# Nanobody design against UPF0102 protein PCC7418_1074

The target is the cyanobacterial UPF0102 protein PCC7418_1074.

Target sequence: MVSLGELGEQVTAQWLQGQGWEILASRWRCRWGELDLVAYDRASTLSFVEVKTRQSRNWDADGLLAITSQKQRKLYRSAQMFLSAYPQFSELICRFDLALVKARLLSSERDCKTSLPPVTLNSPIFYHGYELTLTTYLEGID

Starting nanobody, numbered sequentially along the chain: QVQLVESGGGLVQPGRSLRLSCAASGYSIIYHTAAWYRQAPGKQRELVASILSSRFPNYADSVKGRFTISRDNGKNTVYLQMNSLKPEDTAVYYCNVNNGQYWGQGTQVTVSS

Predicted structure:
């Protein structure tokens, strides 16, 4: 069963691809943590993207924008591990980005797609029984 | 429920080729790291090949130049093309997705005369 968080990551990945990014990895795990998405602009920049997905009834945009110091440290350690595992990317500019995805559970799956459609910022899509909207994408949150 | 199903194994003579497939169902793997491992009797499971995205493969020294990992995201499938097979390649080959999180049940490859 695909989790809600994983659906948000897929939505974000699709949008990033439409912006010209290549998705190198999703849910990349190491002993110090997990990177939600790793994206490469095919040139100079590697972005480690944190994705927060919440149902509309639990939506608190201000609270969702906050990342604790502990979470930031785990992200930095995990990013260092990624660069150690794939040293061909070690010379790139690295940054951390944040994506917010709003989800609403649908009462009917009539309009849901079996494949992920193109994603546009602030425009809902219907996928796996949810209405999903990438509402916010912040570059360089470190 | 995530299922990884390997296919394409079998018995072949030395010097021949096989193509392994790993089809994922119940889960999109198009953004996940993918790998092939193998385990010969009495030996530890070893990495054979891995791929980041569709463009950044990595190979064990013992298979470089003979094996090619690839993926078809439209079919949610990962491949291992095995050329110039040697008796030393005899093993059960396992598909792995997401750095050890998901494993197939394995497919037997036997290289002998």

All structures and effects on binding described here are computed, not measured.

## CDR1, CDR2 and the target's strand edge

Step 1 makes G26Q and Y27V in the binder's CDR1. G26 grazes target V2, while Y27 rests against target V2 and E6 and hydrogen-bonds to E6. The pair is predicted to impair binding, so the starting design remains the incumbent, the best so far. Neither new residue keeps a stable contact; valine probably lacks the reach and the hydroxyl needed to engage E6.

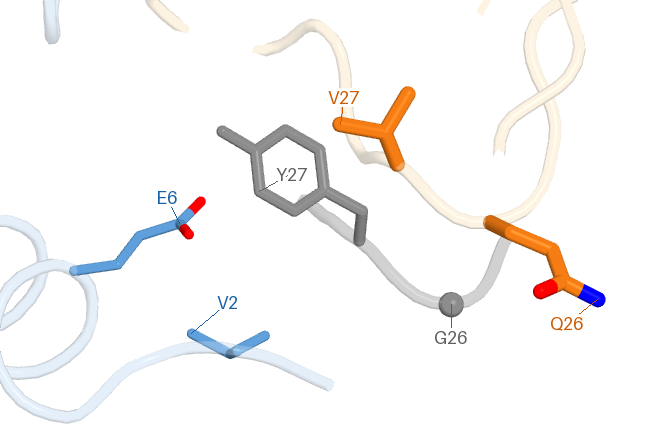
Y27V and G26Q near target V2 and E6, with old side chains gray, new ones orange and target residues blue. Each close-up shows one of several predicted models, with close polar atoms joined by dashes; the discussion ignores those that don't recur across predictions.

Step 2 introduces S53A and P57A in CDR2. S53 hydrogen-bonds to target E22 and pairs backbone to backbone with target L24; P57 has no lasting contact. Predicted binding is stronger, and both replacements enter the incumbent. A53 keeps the backbone pairing and lies against L24, while binder S54 takes over the bond to E22. A methyl group may suit the leucine better, although removing the rigid proline could also contribute.

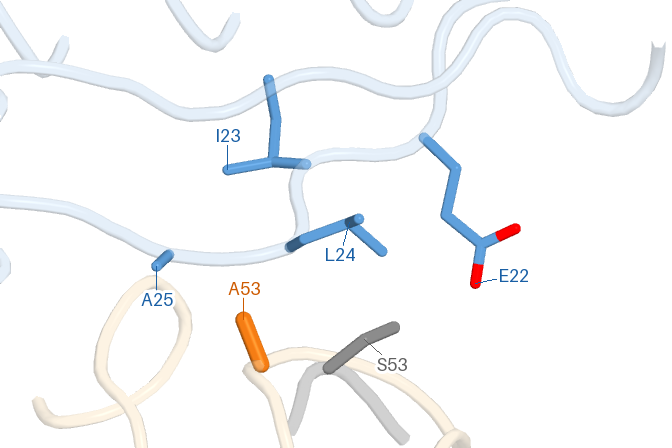
S53A beside target E22, I23, L24 and A25.

Step 3 combines Y31D in CDR1 with N99S in CDR3. Y31 lies against target A13, Q17 and I23, hydrogen-bonds to Q17 and pairs with the backbone of target S26. N99 touches target W28 and bonds to the R29 backbone. The modelled interaction gets much weaker. The variant cannot be placed reliably, so any explanation is tentative, but a short, charged aspartate seems ill suited to the surface the ring covers.

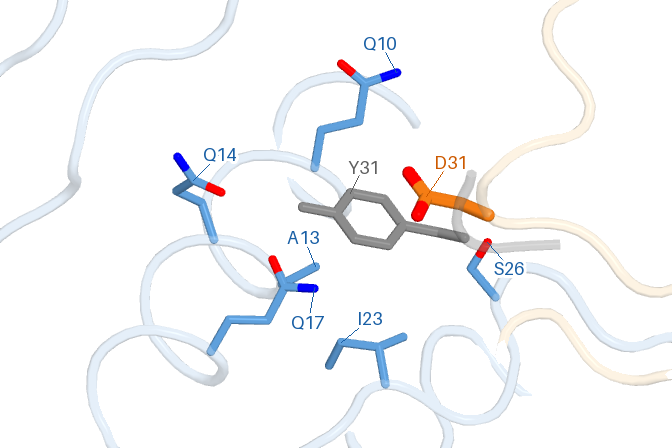
Y31D among target A13, Q17, I23 and S26.

Step 4 tries Y31F and F56Y, moving a hydroxyl from one ring to another. Y31 bonds to target Q17, and F56 in CDR2 contacts target L24, Y40 and F89. This variant is expected to be a weaker binder. F31 preserves the packing but cannot bond to Q17, and Y56 loses Y40. Either loss could be responsible.

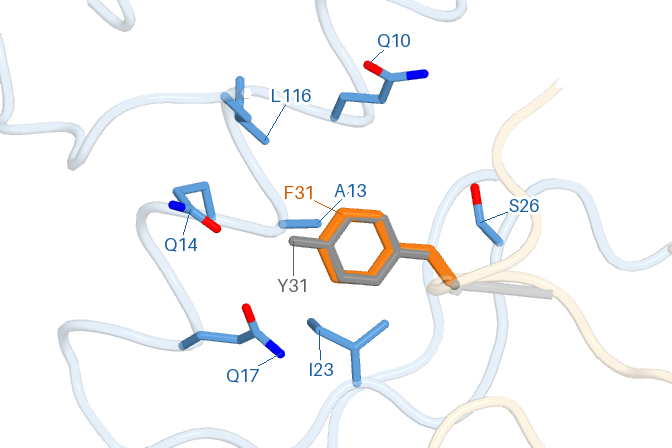
Y31F with target A13, Q17, I23 and L116.

Step 5 pairs H32S with A57F. H32 hydrogen-bonds to target E6 and the S26 backbone and leans on S26 and R27; A57 only brushes target Q88. Predicted binding weakens. Neither new side chain finds a steady partner, and binder Y27 lets go of E6. Serine may be too short to span the gap between helix and strand.

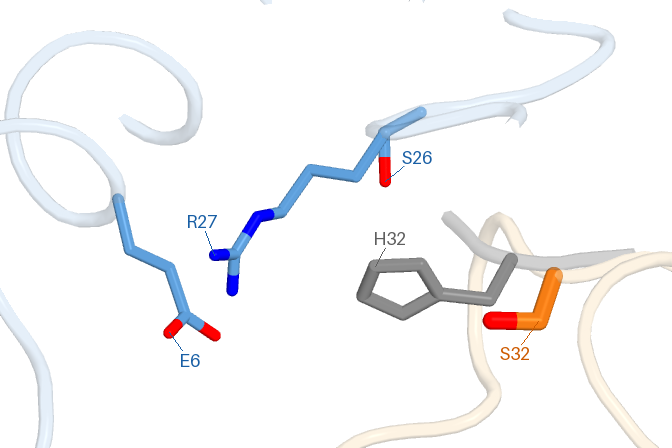
H32S near target E6, S26 and R27.

In step 6, Y27I and R55S replace a hydrogen-bond partner of target E6 and a salt-bridge partner of target E22. The modelled interaction gets weaker. I27 makes no persistent contact, S55 hardly reaches E22, and binder H32 loses its bond to E6. As with valine, a branched hydrocarbon at position 27 appears to offer the glutamate little.

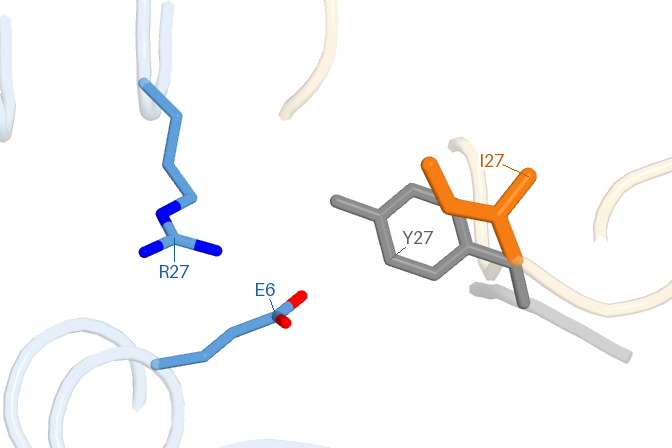
Y27I near target E6 and R27.

## Around target W28, Y86 and E22

Step 7 makes T33E in CDR1 and S54N in CDR2. T33 touches target W28, and S54 hydrogen-bonds to target E22. The replacements are predicted to improve binding, and both are carried forward. E33 lies against target W28 and Y86 and bonds to each, plausibly because its longer side chain brings a carboxylate to the indole NH and phenolic hydroxyl. N54 keeps E22 and adds contact with target L24. The gain comes even though binder R55 loses its salt bridge and F56 leaves target L24 and Y40.

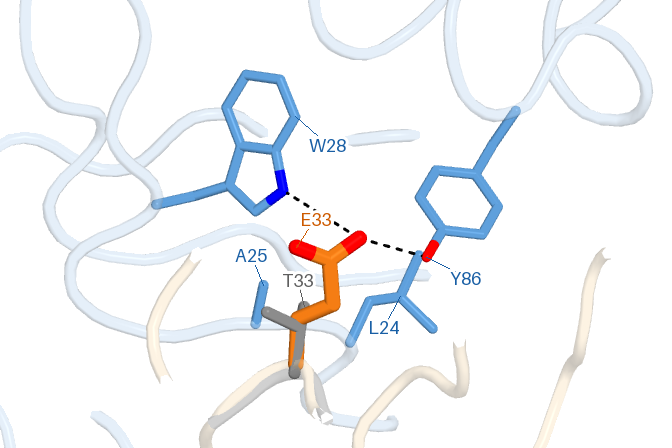
T33E with target L24, A25, W28 and Y86.

## The helix and strand facing CDR1

Step 8 brings together Y31D and H32K. Y31 covers target A13, Q17 and I23, while H32 rests on target S26 and R27. Predicted binding is far weaker. D31 retains I23 and the backbone pairing with S26 but gives up the helix residues A13 and Q17. K32 bonds to S26 without histidine's packing. Backbone pairing alone seems insufficient to make up for the lost rings.

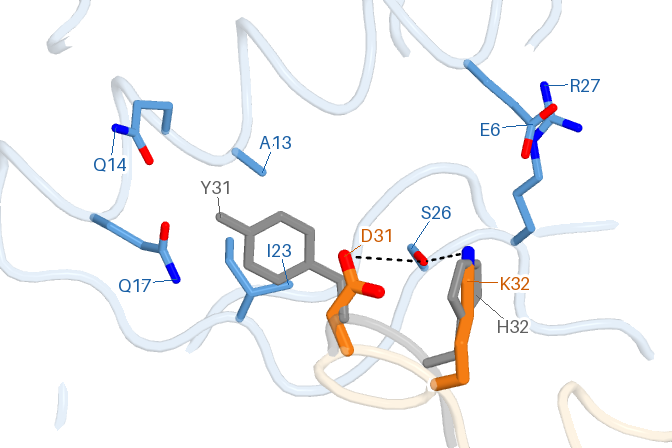
Y31D and H32K near target A13, Q17, I23, S26 and R27.

Step 9 tests Y27K and Y31V, replacing the tyrosines that bond to target E6 and Q17, respectively. The result is expected to be a much weaker binder. K27 forms a salt bridge with E6, but V31 touches only target S26, and binder A53 and N54 lose their hydrogen bonds to the strand. The new charge pair probably cannot offset these losses.

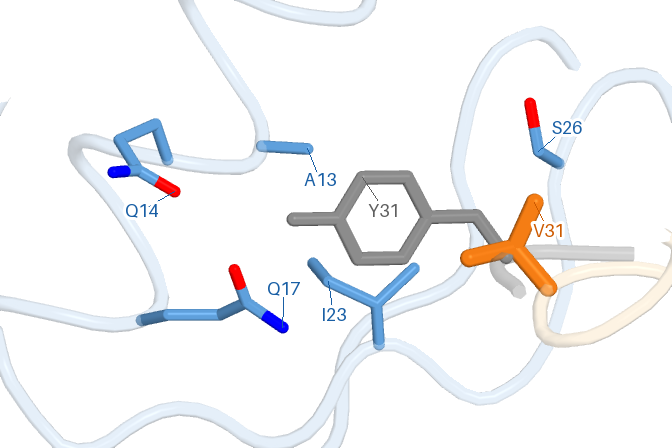
Y31V with target A13, Q17, I23 and S26.

Step 10 applies H32K and A53S. H32 contacts target S26 and R27, and A53 pairs with target L24. The changes are predicted to impair binding. K32 bonds to S26 but loses R27, while S53 trades L24 for a bond to target E22. Binder Y27 also releases E6, as it does in step 8, suggesting that histidine helps position CDR1.

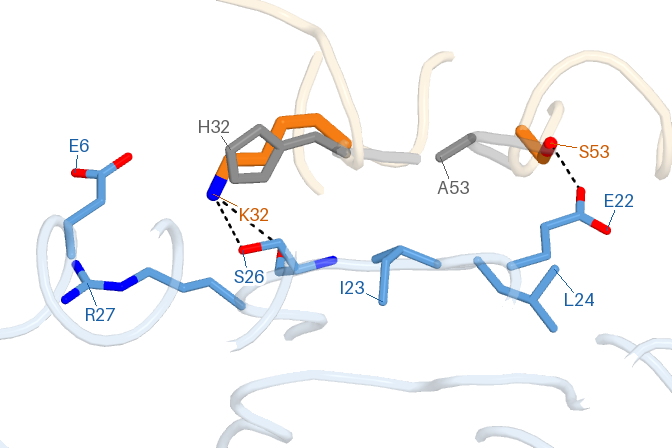
H32K and A53S near target E22, L24, S26 and R27.

## The two sides of the target's strand

Step 11 places leucines through Y31L and A53L. Y31 sits against target A13, Q17 and I23, and A53 against target L24. The modelled interaction weakens sharply, and no dependable binding arrangement emerges. Leucine lacks tyrosine's flat ring and hydroxyl, and at position 53 it might crowd the backbone pairing.

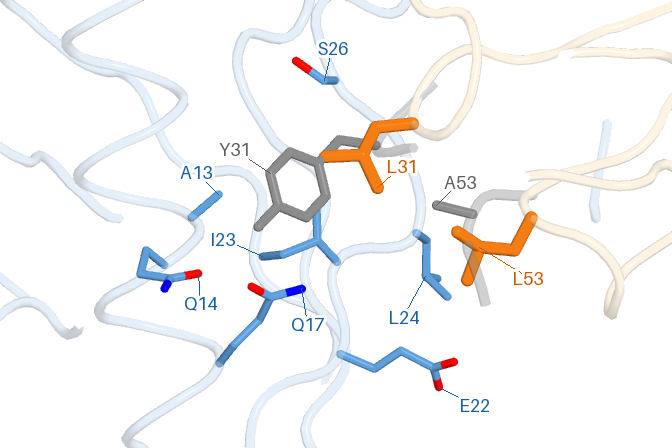
Y31L and A53L near target A13, Q17, I23 and L24.

Step 12 couples Y31L with L52R. Besides Y31's contacts with the helix and strand, this affects CDR2, where L52 nestles among target L24, F82, Y86 and F89. Predicted binding is much weaker, with the nanobody's placement uncertain. Burying arginine in that hydrophobic pocket is probably costly, but its effect cannot be separated from that of Y31L.

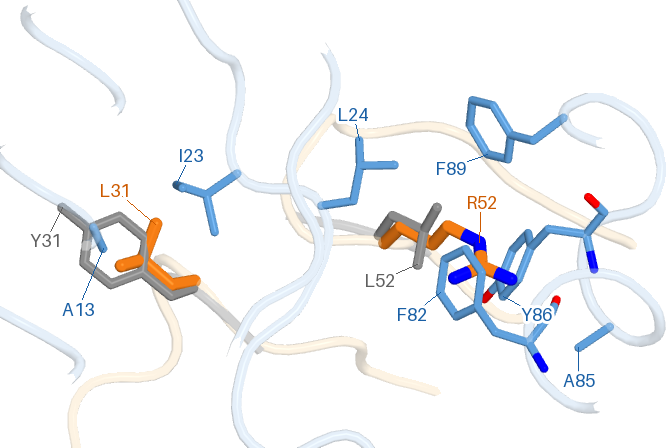
Y31L and L52R, overlaid on the incumbent's pose, near target I23, L24, F82, Y86 and F89.

Step 13 makes E33A and N54D. E33 bonds to target W28 and Y86, and N54 to target E22. The pair is predicted to impair binding severely. A33 scarcely reaches either ring, and binder S50 and N58 also lose Y86. D54 sets a negative charge beside E22, so repulsion probably adds to the cost.

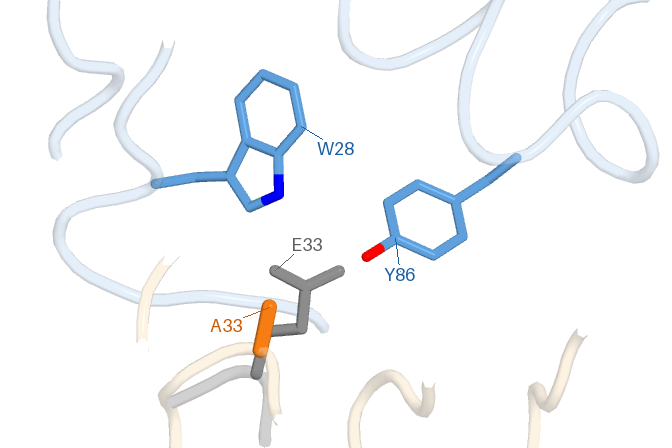
E33A beside target W28 and Y86.

Step 14 joins Y31L to L52F, changing the residue against target A13, Q17 and I23 and the one in the pocket of target L24, F82, Y86 and F89. A far weaker binder is expected, again without a trustworthy pose. Phenylalanine might overfill the pocket, but Y31L, shared with steps 11 and 12, could explain all three results.

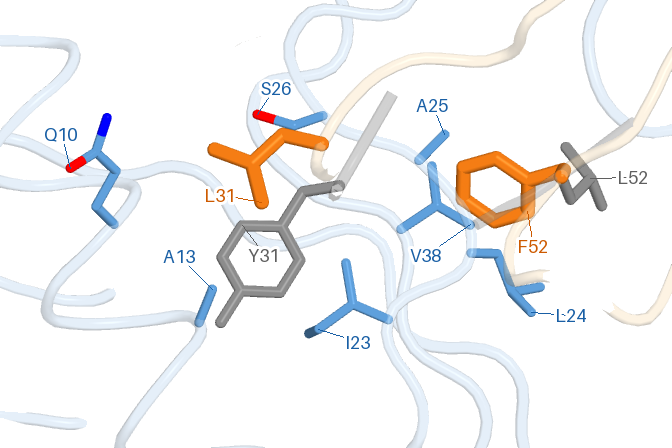
Y31L and L52F, overlaid on the incumbent's pose, near target A13, I23, L24 and S26.

Step 15 combines E33A, at the contact with target W28 and Y86, and A53S, at the contact with target L24. Predicted binding drops steeply. A33 again leaves the rings nearly untouched, and S53 turns to target E22. A53S accompanies a smaller decline in step 10, so this result and step 13 point toward E33 as an important anchor.

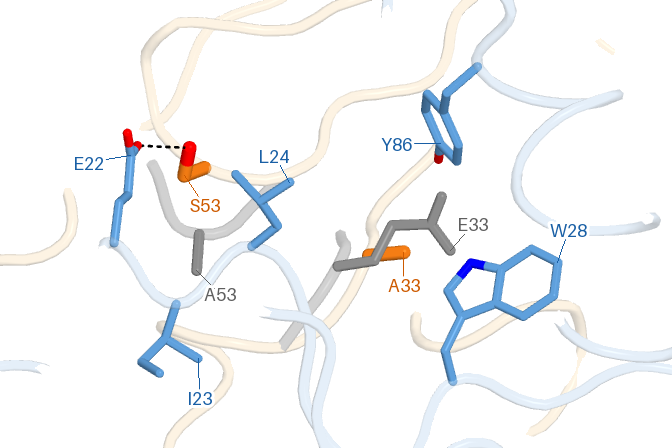
A53S and E33A with target E22, L24, W28 and Y86.

## The periphery near target Q88 and R29

Step 16 introduces Y31S and F56E. Y31 contacts target A13, Q17 and I23, while F56 now touches only target F89. The modelled interaction gets weaker. S31 abandons the helix but adds hydrogen bonds to target S26; E56 stays against F89 and bonds to target Q88. These bonds may explain why the decline is milder than with aspartate, valine or leucine at position 31.

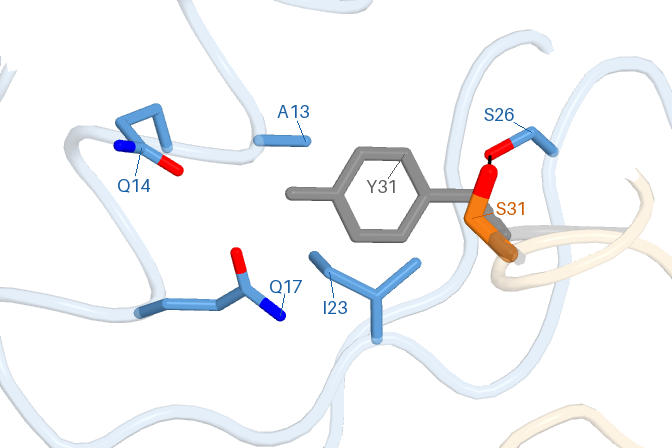
Y31S near target A13, Q17, I23 and S26.

Step 17 makes N58V in CDR2 and Q101E in CDR3. N58 touches target Y86 and bonds to the backbone of target A85; Q101 lies against target R29. Predicted binding is stronger, and both replacements join the incumbent. V58 keeps only the Y86 contact, and E101 just skims R29, so the contacts do not explain the gain. Nonpolar packing by valine or longer-range attraction between glutamate and arginine might contribute.

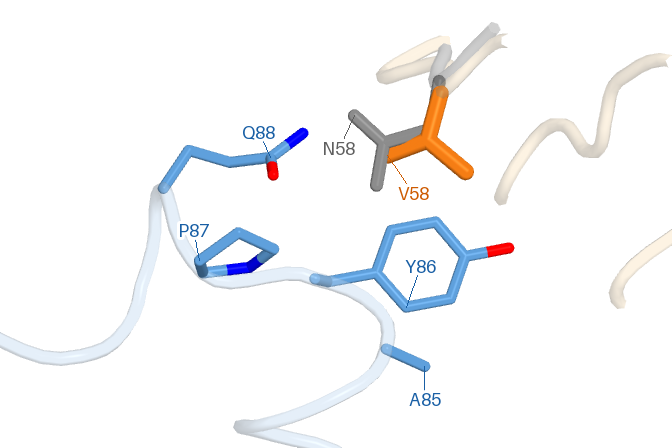
N58V with target A85, Y86, P87 and Q88.

Step 18 tries A57P and V58E. A57 brushes target Q88, and V58 rests against target Y86. The modelled interaction becomes much weaker. Both new residues keep those contacts, but binder L52 loses target F89, A53 loses its backbone pairing and N54 loses its bond to E22. Proline's rigidity or the added charge may displace CDR2.

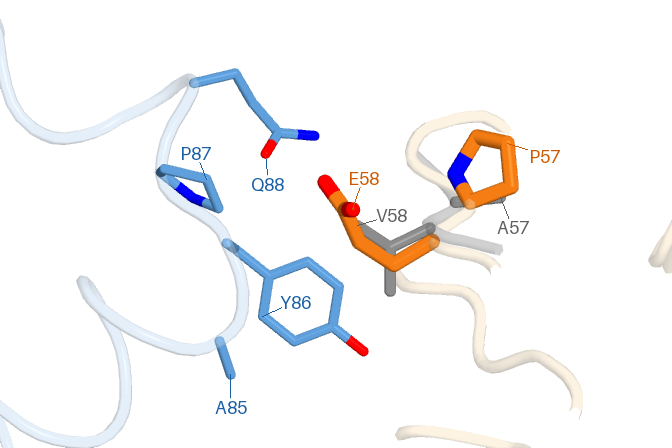
V58E and A57P near target A85, Y86, P87 and Q88.

## What the target wants from a binder

The best design is the incumbent from step 17, carrying T33E, S53A, S54N, P57A, N58V and Q101E. Its modelled interface is confident, and it is expected to bind much more strongly than the starting nanobody.

Final sequence: QVQLVESGGGLVQPGRSLRLSCAASGYSIIYHEAAWYRQAPGKQRELVASILANRFAVYADSVKGRFTISRDNGKNTVYLQMNSLKPEDTAVYYCNVNNGEYWGQGTQVTVSS

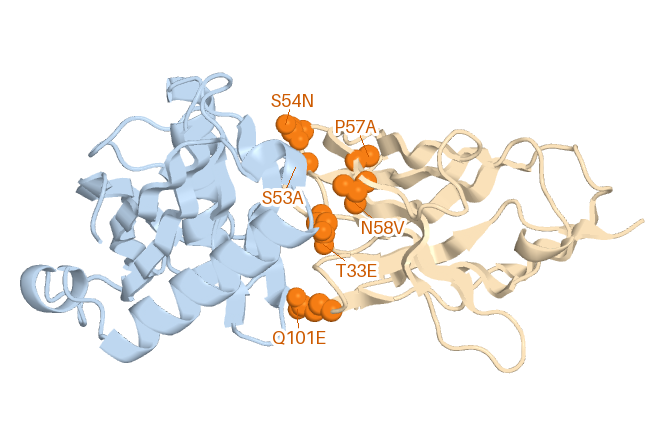
The final complex, with the target pale blue, the binder pale orange and side chains that differ from the start as orange spheres.

Because replacements come in pairs, individual preferences are inferences. In CDR1, the predictions favor tyrosine at 31, covering target A13 and I23 and bonding to Q17 while its backbone pairs with S26. They also favor tyrosine at 27 for target E6, histidine at 32 beside S26, and glutamate at 33 to bridge W28 and Y86.

In CDR2, they favor leucine at 52 in the hydrophobic pocket, a small alanine at 53 against target L24, and a neutral hydrogen-bond donor at 54 for E22. Phenylalanine at 56, alanine at 57 and valine at 58 suit the rim around target Y86, Q88 and F89.

The predictions argue against replacing Y31, shortening E33, placing an acid beside target E22, or combining proline at 57 with glutamate at 58. A salt bridge is a poor guide by itself: the one between binder R55 and target E22 returns in several variants with weaker predicted binding and is absent from the best design.